Shaping a minibinder against the hydrogenase maturation factor HypA

The binder covers a surface of HypA from Oceanospirillaceae where the C-terminal strand lies beside the N-terminal helix, presenting exposed backbone, hydrophobic side chains and scattered charges. The structures and binding effects described here are computed, not measured.

Target sequence: MHELSLCRSLIATLEREADARGLTHILGVELGIGCLCCVEPEALRFAFETVAKPACLEACALTIRRQPARARCLACGRHYEVYRWLDACPACAGEARDLAGGDELIIEQMEAR

Starting binder sequence: GLSPAQEAELAEFRARYERRREAFRRRAEREGETVTHEGEIERRIAENGRPYFFAELIAEDADGRIVHVLLMSLRLDLNQ

Predicted starting complex, target first:
Amino acid sequence: MHELSLCRSLIATLEREADARGLTHILGVELGIGCLCCVEPEALRFAFETVAKPACLEACALTIRRQPARARCLACGRHYEVYRWLDACPACAGEARDLAGGDELIIEQMEAR
Amino acid sequence: GLSPAQEAELAEFRARYERRREAFRRRAEREGETVTHEGEIERRIAENGRPYFFAELIAEDADGRIVHVLLMSLRLDLNQ
Repeated sequence: MHELSLCRSLIATLEREADARGLTHILGVELGIGCLCCVEPEALRFAFETVAKPACLEACALTIRRQPARARCLACGRHYEVYRWLDACPACAGEARDLAGGDELIIEQMEAR
Repeated sequence: GLSPAQEAELAEFRARYERRREAFRRRAEREGETVTHEGEIERRIAENGRPYFFAELIAEDADGRIVHVLLMSLRLDLNQ
């Protein structure tokens, strides 16, 4: 479903990057899943492990890390991490914030040979 | 421009890339490989039109073959 579609998009991206460099093996991928993104890491890992993959990815290790959003409190200026939508500024409890990240599924790095 | 939160996110990405760069050099030394490219962090446009940041490191063996590539990206959104 959603995780399967993301998994296929990930595979296509990795294959393109390897092909562009003439590489035949992707050794590993670190994937960031935003804490505010509605994607279950375990479901995505399962999809990656069970989907038919190109030969270059047959031995690829997948590492998934959670990625909090980065916030700046608009009341007090404190920078803090947001793991759930309801988190608030740890210094002043303010909820108004300048927010970045945390809502995407991204490739943080790829290693290939 | 970037918002202050986005600037902090990019600064963290830059710091991570520098640490990875150092580790990549050490691995290349252990394996007898040569680091032939240490890219600057680039802004790129993905196929869906959205900007992202990209950096890469490349090592080659004694024969000049590419034997190790590390790619890092920030905001390359797979959520389409």

Each variant of the 80-residue binder is built on, and compared with, the best design so far. Changes always refer to binder residues.

The first design combines Val67Leu, Ser73Thr and Leu78Pro. Val67, on the fourth strand, grazes the target; in the following loop, Ser73 pairs backbones with target Glu108 and Leu78 with Leu105. The design greatly underperforms in silico, with no reliable placement. Proline, lacking an amide hydrogen, may disrupt the pairing.

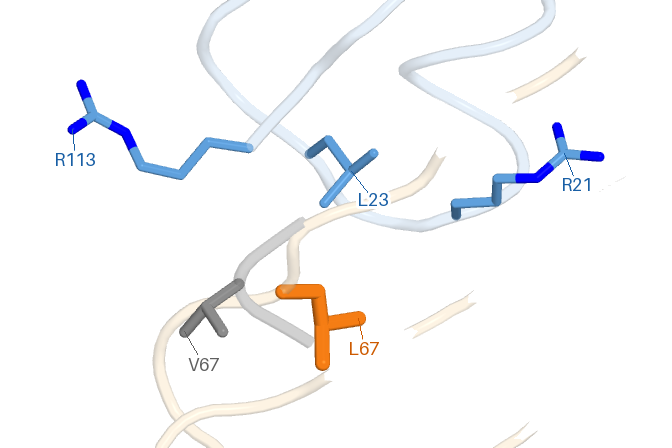
Val67Leu overlaid on the earlier pose, old side chain gray and new orange, with target Arg21, Leu23 and Arg113 in blue. These views use one predicted model apiece and draw its polar contacts as dashes; the description keeps to bonds found in a majority of the models.

Pro4Thr, His68Trp and Val69Ile come next. Pro4 rests against target Arg72, His68 makes little contact, and Val69 meets target Arg21 and Leu23 while pairing with Ala112. This is a much poorer predicted binder. No dependable complex emerges, perhaps because larger side chains crowd the strand.

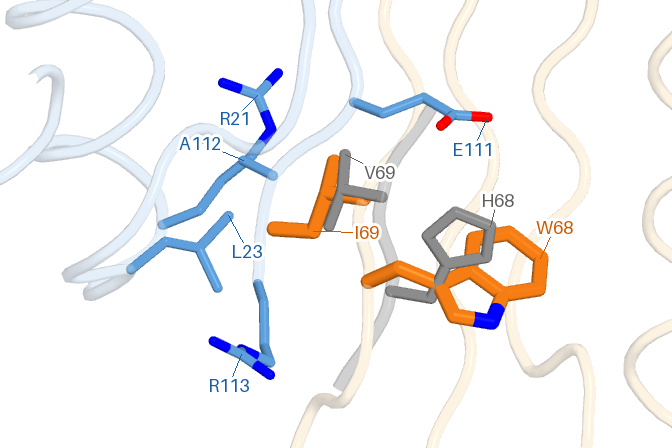
Val69Ile and His68Trp on the earlier pose, with target Arg21, Leu23 and Ala112.

His68Glu and Arg75Glu replace that histidine and a loop arginine salt-bridged to target Glu104. They are predicted to diminish binding sharply, leaving the placement uncertain. Repulsion from target Glu104 and Glu111 is plausible.

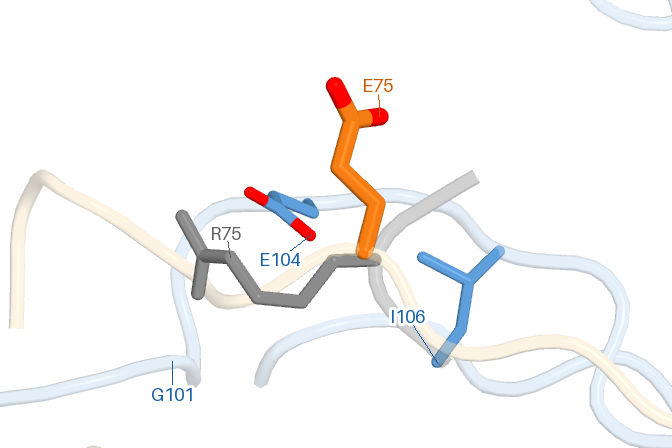
Arg75Glu on the earlier pose, with target Glu104 and Ile106.

Ser3Thr, Val69Thr and Asp77Pro alter a serine hydrogen-bonded to target Asp98, the strand valine, and an aspartate near target Glu104. The result is expected to be a weaker binder. Thr69 keeps the valine's contacts, but the binder's N-terminus releases target Asp98 and Leu99, a possible cause.

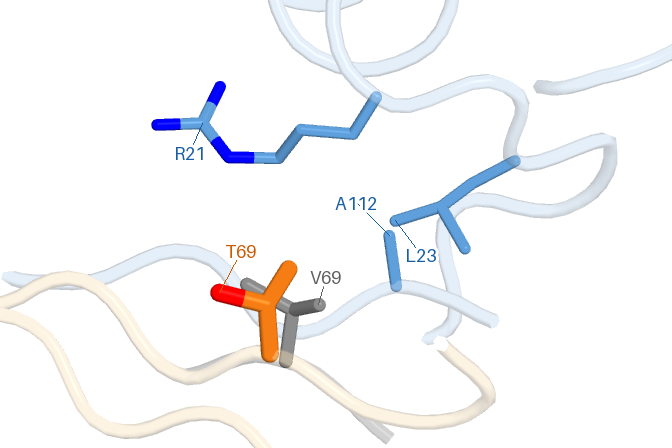
Val69Thr with target Arg21, Leu23 and Ala112.

Another design carries Ala5Phe, Arg16Lys and Glu56Leu. On the first helix, Ala5 touches target residues 98 to 100 and binder Arg16 bridges to target Glu108; Glu56, on the third strand, bridges to target Arg21. It underperforms in silico. The binder shifts, Phe5 meeting target Arg70 and His79 and Lys16 reaching Glu30, which apparently fails to repay the lost contacts.

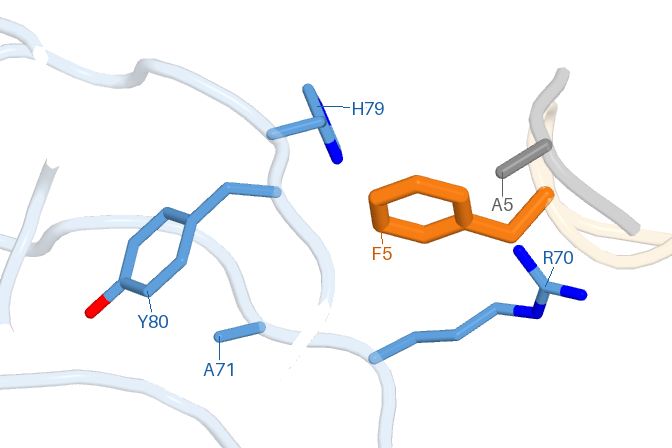
Ala5Phe with target Arg70 and His79, the old binder overlaid on the new pose.

Leu70Lys, Leu74Gln and Leu76Ile replace a strand leucine lying against target Gln109 and Glu111 and two loosely engaged loop leucines. They are predicted to boost binding greatly and are carried forward. The strand slips by one residue, so Lys70 pairs backbones with target Met110 and forms a salt bridge to Glu17. Gln74 pairs with target Ile107, and Ile76 with Leu105 while nestling against Leu10 and Ile107. This register probably matches charge and hydrophobicity better, though no single change can be credited.

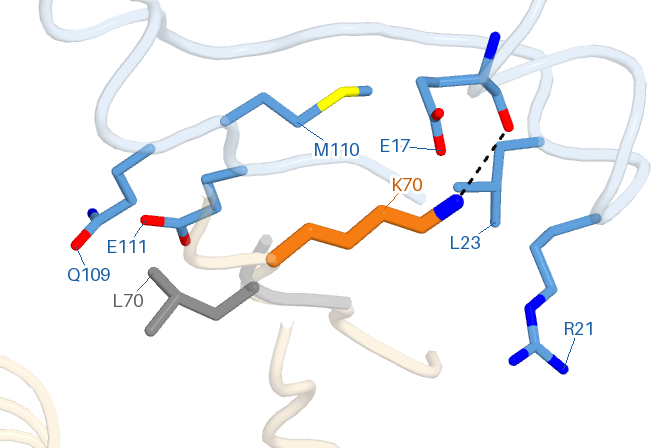
Leu70Lys with target Glu17, Arg21 and Met110.

On this background come Met72Tyr, Ile76Val and Gln80Leu. Met72 lies against target Ile107 and Met110, Ile76 occupies the adjacent hydrophobic patch, and Gln80 hydrogen-bonds to target Ser5. The design is a far poorer predicted binder and cannot be placed reliably. Tyrosine may be too bulky, and valine too small.

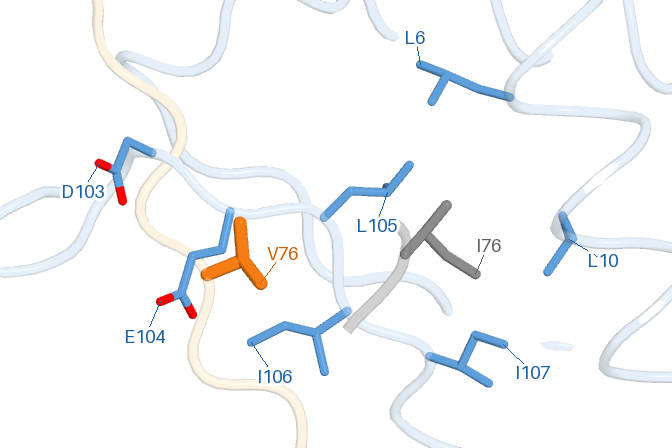
Ile76Val on the earlier pose, with target Leu10, Leu105 and Ile107.

Leu71Ala and Ser73Glu change residues that now only brush the target strand. The pair underperforms heavily in silico. Ala71 pairs with target Met110 and Glu73 with Glu108, suggesting a costly return to the starting register.

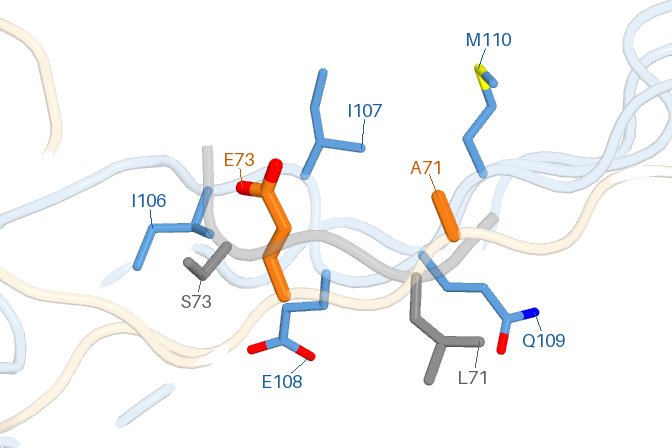
Leu71Ala and Ser73Glu with target Glu108 and Met110.

Ile45Val, Val67Ile and His68Pro follow. Ile45 has no lasting contact, Val67 touches target Glu111, and His68 now pairs with target Ala112. This design is expected to be a weaker binder. It sits differently, with Pro68 against target Arg113, probably because proline cannot sustain the pairing.

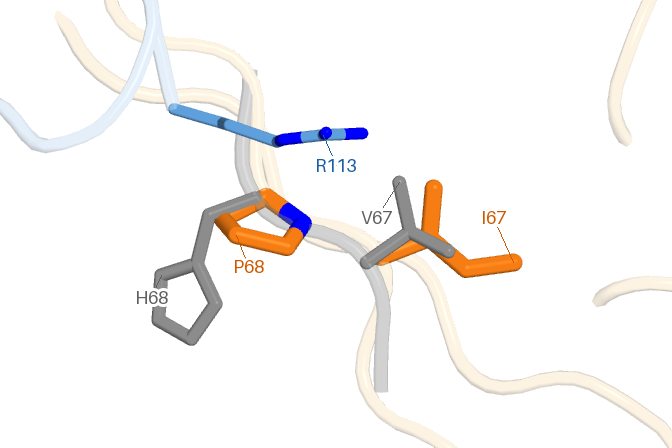
His68Pro and Val67Ile with target Arg113, the old binder overlaid on the new pose.

Ile66Glu and Val67Leu alter an isoleucine skimming target Ala112 and Arg113 and the valine against Glu111. The design outperforms in silico and becomes the best design so far. Both positions keep much the same contacts, leaving the gain largely unexplained, although binder Glu12 and Lys70 add packing against target Arg70 and Glu17, respectively.

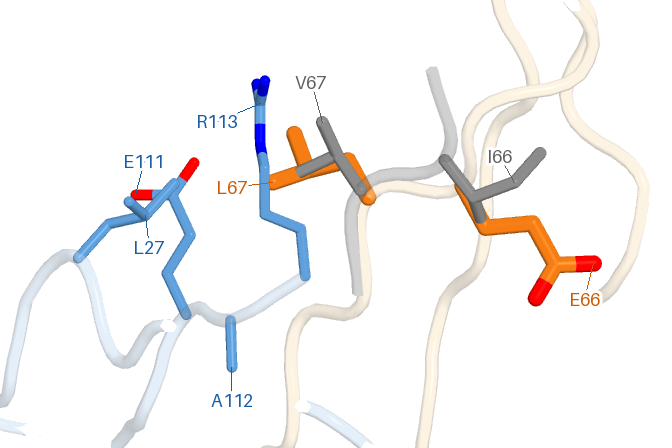
Val67Leu and Ile66Glu with target Glu111, Ala112 and Arg113.

Arg20Trp and Asn79Ser replace a helix arginine bonded to target Glu30 and Gln109 and an unengaged loop asparagine. They are predicted to diminish binding severely. The binder repositions with Trp20 against target Glu111; the large ring may fit this polar surface badly.

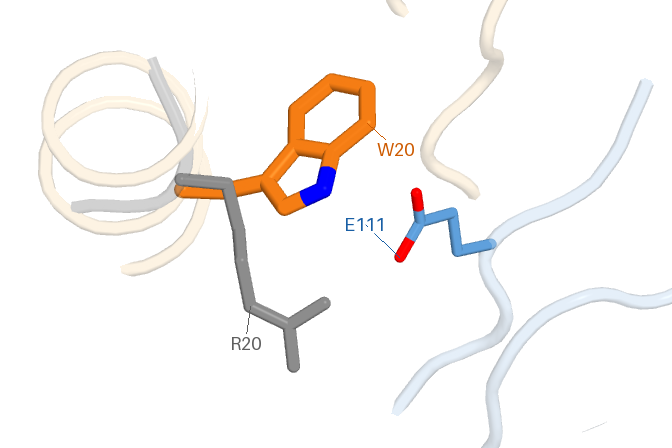
Arg20Trp with target Glu111, the old binder overlaid on the new pose.

Arg20Thr, Glu56Asp and Met72His affect the same arginine, the bridge to target Arg21, and the methionine on target Ile107. The result is a much poorer predicted binder. Thr20 loses the arginine's bonds, Asp56 keeps its bridge, and His72 stays paired while also touching target Glu17. A polar ring may suit this hydrophobic spot less than methionine.

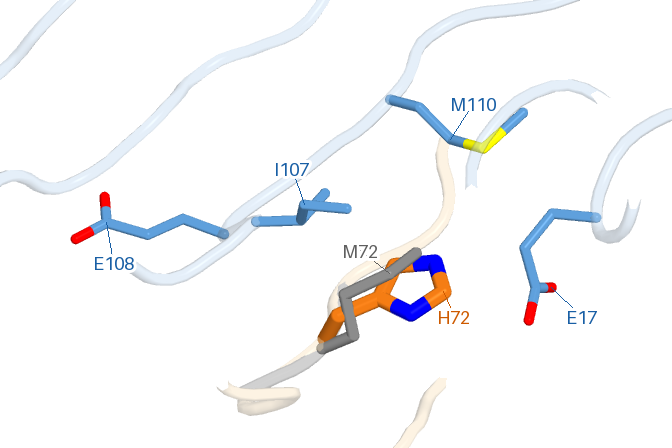
Met72His with target Glu17, Ile107 and Glu108.

Glu56Tyr, Leu67Ala and Gln80Ser change residues contacting target Arg21, Glu111 and Ser9, respectively. Predicted binding is about the same, and they are not retained. Tyr56 leans on target Arg21, while Ala67 and binder Glu33 engage target Arg113, perhaps offsetting the lost bonds.

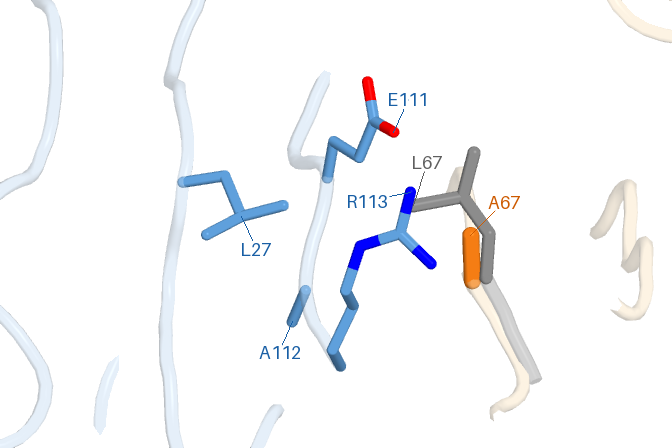
Leu67Ala with target Glu111 and Arg113.

Next are Phe54Asp, Leu71Arg and Arg75Tyr. Phe54, on the third strand, grazes target Glu17, Leu71 brushes the target strand, and Arg75 bridges to target Glu104. The design is expected to be a far weaker binder, with no trustworthy placement. Losing the bridge and putting an acid near target Glu17 could both contribute.

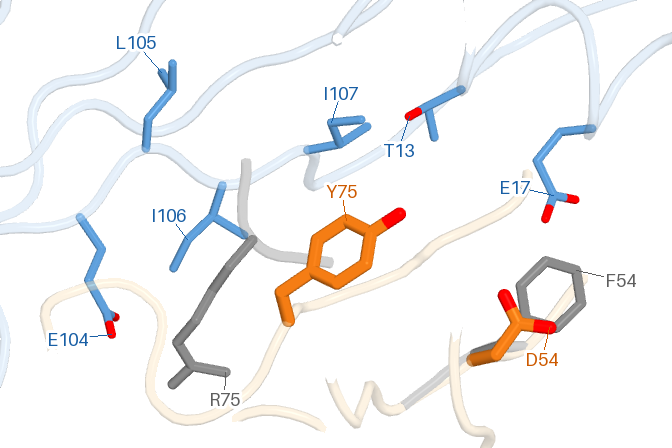
Arg75Tyr and Phe54Asp on the earlier pose, with target Glu17 and Glu104.

Glu12Arg, Glu33Met and Ile76Pro replace a helix glutamate bridged to target Arg70, an unengaged loop glutamate, and the isoleucine paired with target Leu105. This combination underperforms in silico. Arg12 faces a like charge, and Pro76 loses both the pairing and contact with target Leu10; either change could be responsible.

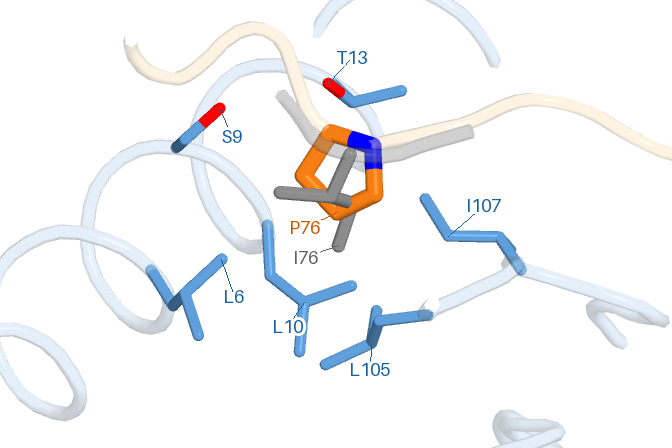
Ile76Pro with target Leu10, Leu105 and Ile107.

Glu47Asp, Asp77Ser and Leu78Glu all lie in loops. Glu47 bridges to target Arg16, Asp77 skims target Leu6, and Leu78 contacts target Leu6 and Leu105. Predicted binding scarcely moves, so the best design so far stands. Asp47 keeps the bridge, and hydrogen bonds from Ser77 to target Ser9 and Glu78 to target His2 may compensate for the leucine.

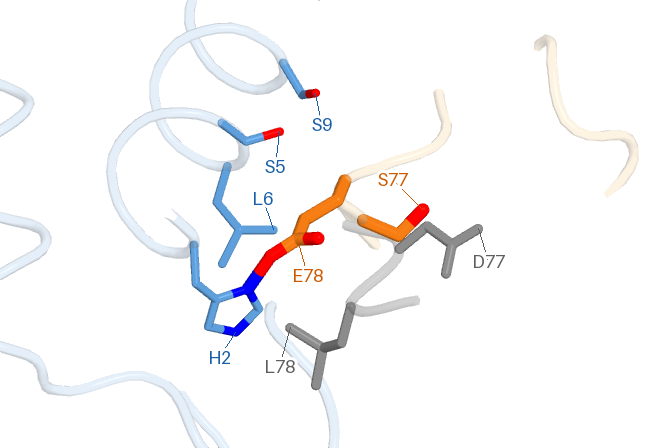
Leu78Glu and Asp77Ser with target His2, Leu6 and Ser9, the old binder overlaid on the new pose.

Arg20Ser, Glu47Pro and Gln74Leu replace the salt-bridge partners of target Glu30 and Arg16 and the glutamine paired with target Ile107. The design performs about equally in silico and is not kept. Both bridges disappear, but Leu74 retains the pairing and adds packing against target Thr13 and Ile107, possibly balancing the loss.

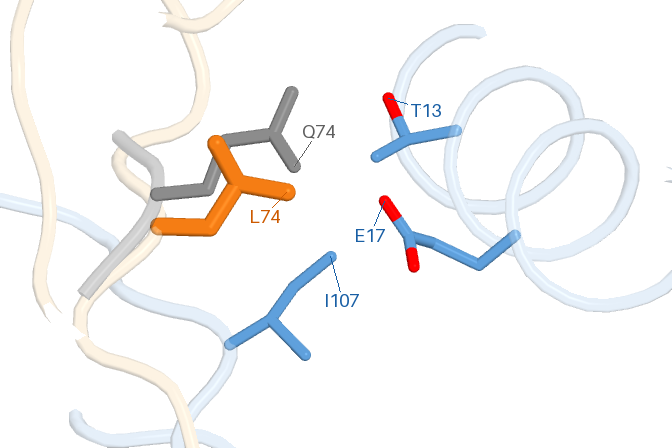
Gln74Leu with target Thr13, Glu17 and Ile107.

The best design overall carries Ile66Glu, Val67Leu, Leu70Lys, Leu74Gln and Leu76Ile, and is a far better predicted binder than the start, with a confidently modelled interface.

Final binder sequence: GLSPAQEAELAEFRARYERRREAFRRRAEREGETVTHEGEIERRIAENGRPYFFAELIAEDADGRELHVKLMSQRIDLNQ

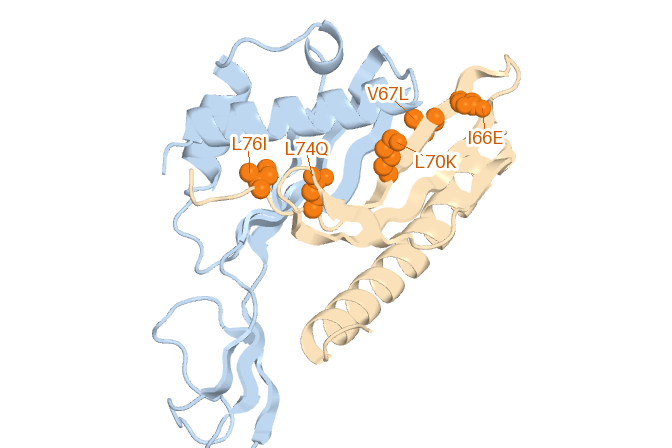
The final complex, target pale blue and binder pale orange, with side chains that differ from the start as orange spheres.

The predictions favor a binder that pairs its backbone with HypA's C-terminal strand through positions 68, 70, 72, 74 and 76. In that register they prefer lysine at 70 beside target Glu17, a flexible hydrophobic methionine at 72, and isoleucine at 76 against target Leu10, Leu105 and Ile107. Binder Arg75 and Glu12, opposite target Glu104 and Arg70, appear worth keeping, whereas positions 47, 56, 67, 74 and 78 seem more forgiving when other contacts compensate. Since changes came in groups, these preferences are inferences. The predictions disfavor proline at paired positions, rings at 20 or 72, charge reversals at salt bridges, and changes at 71 and 73 that let the strand slip back.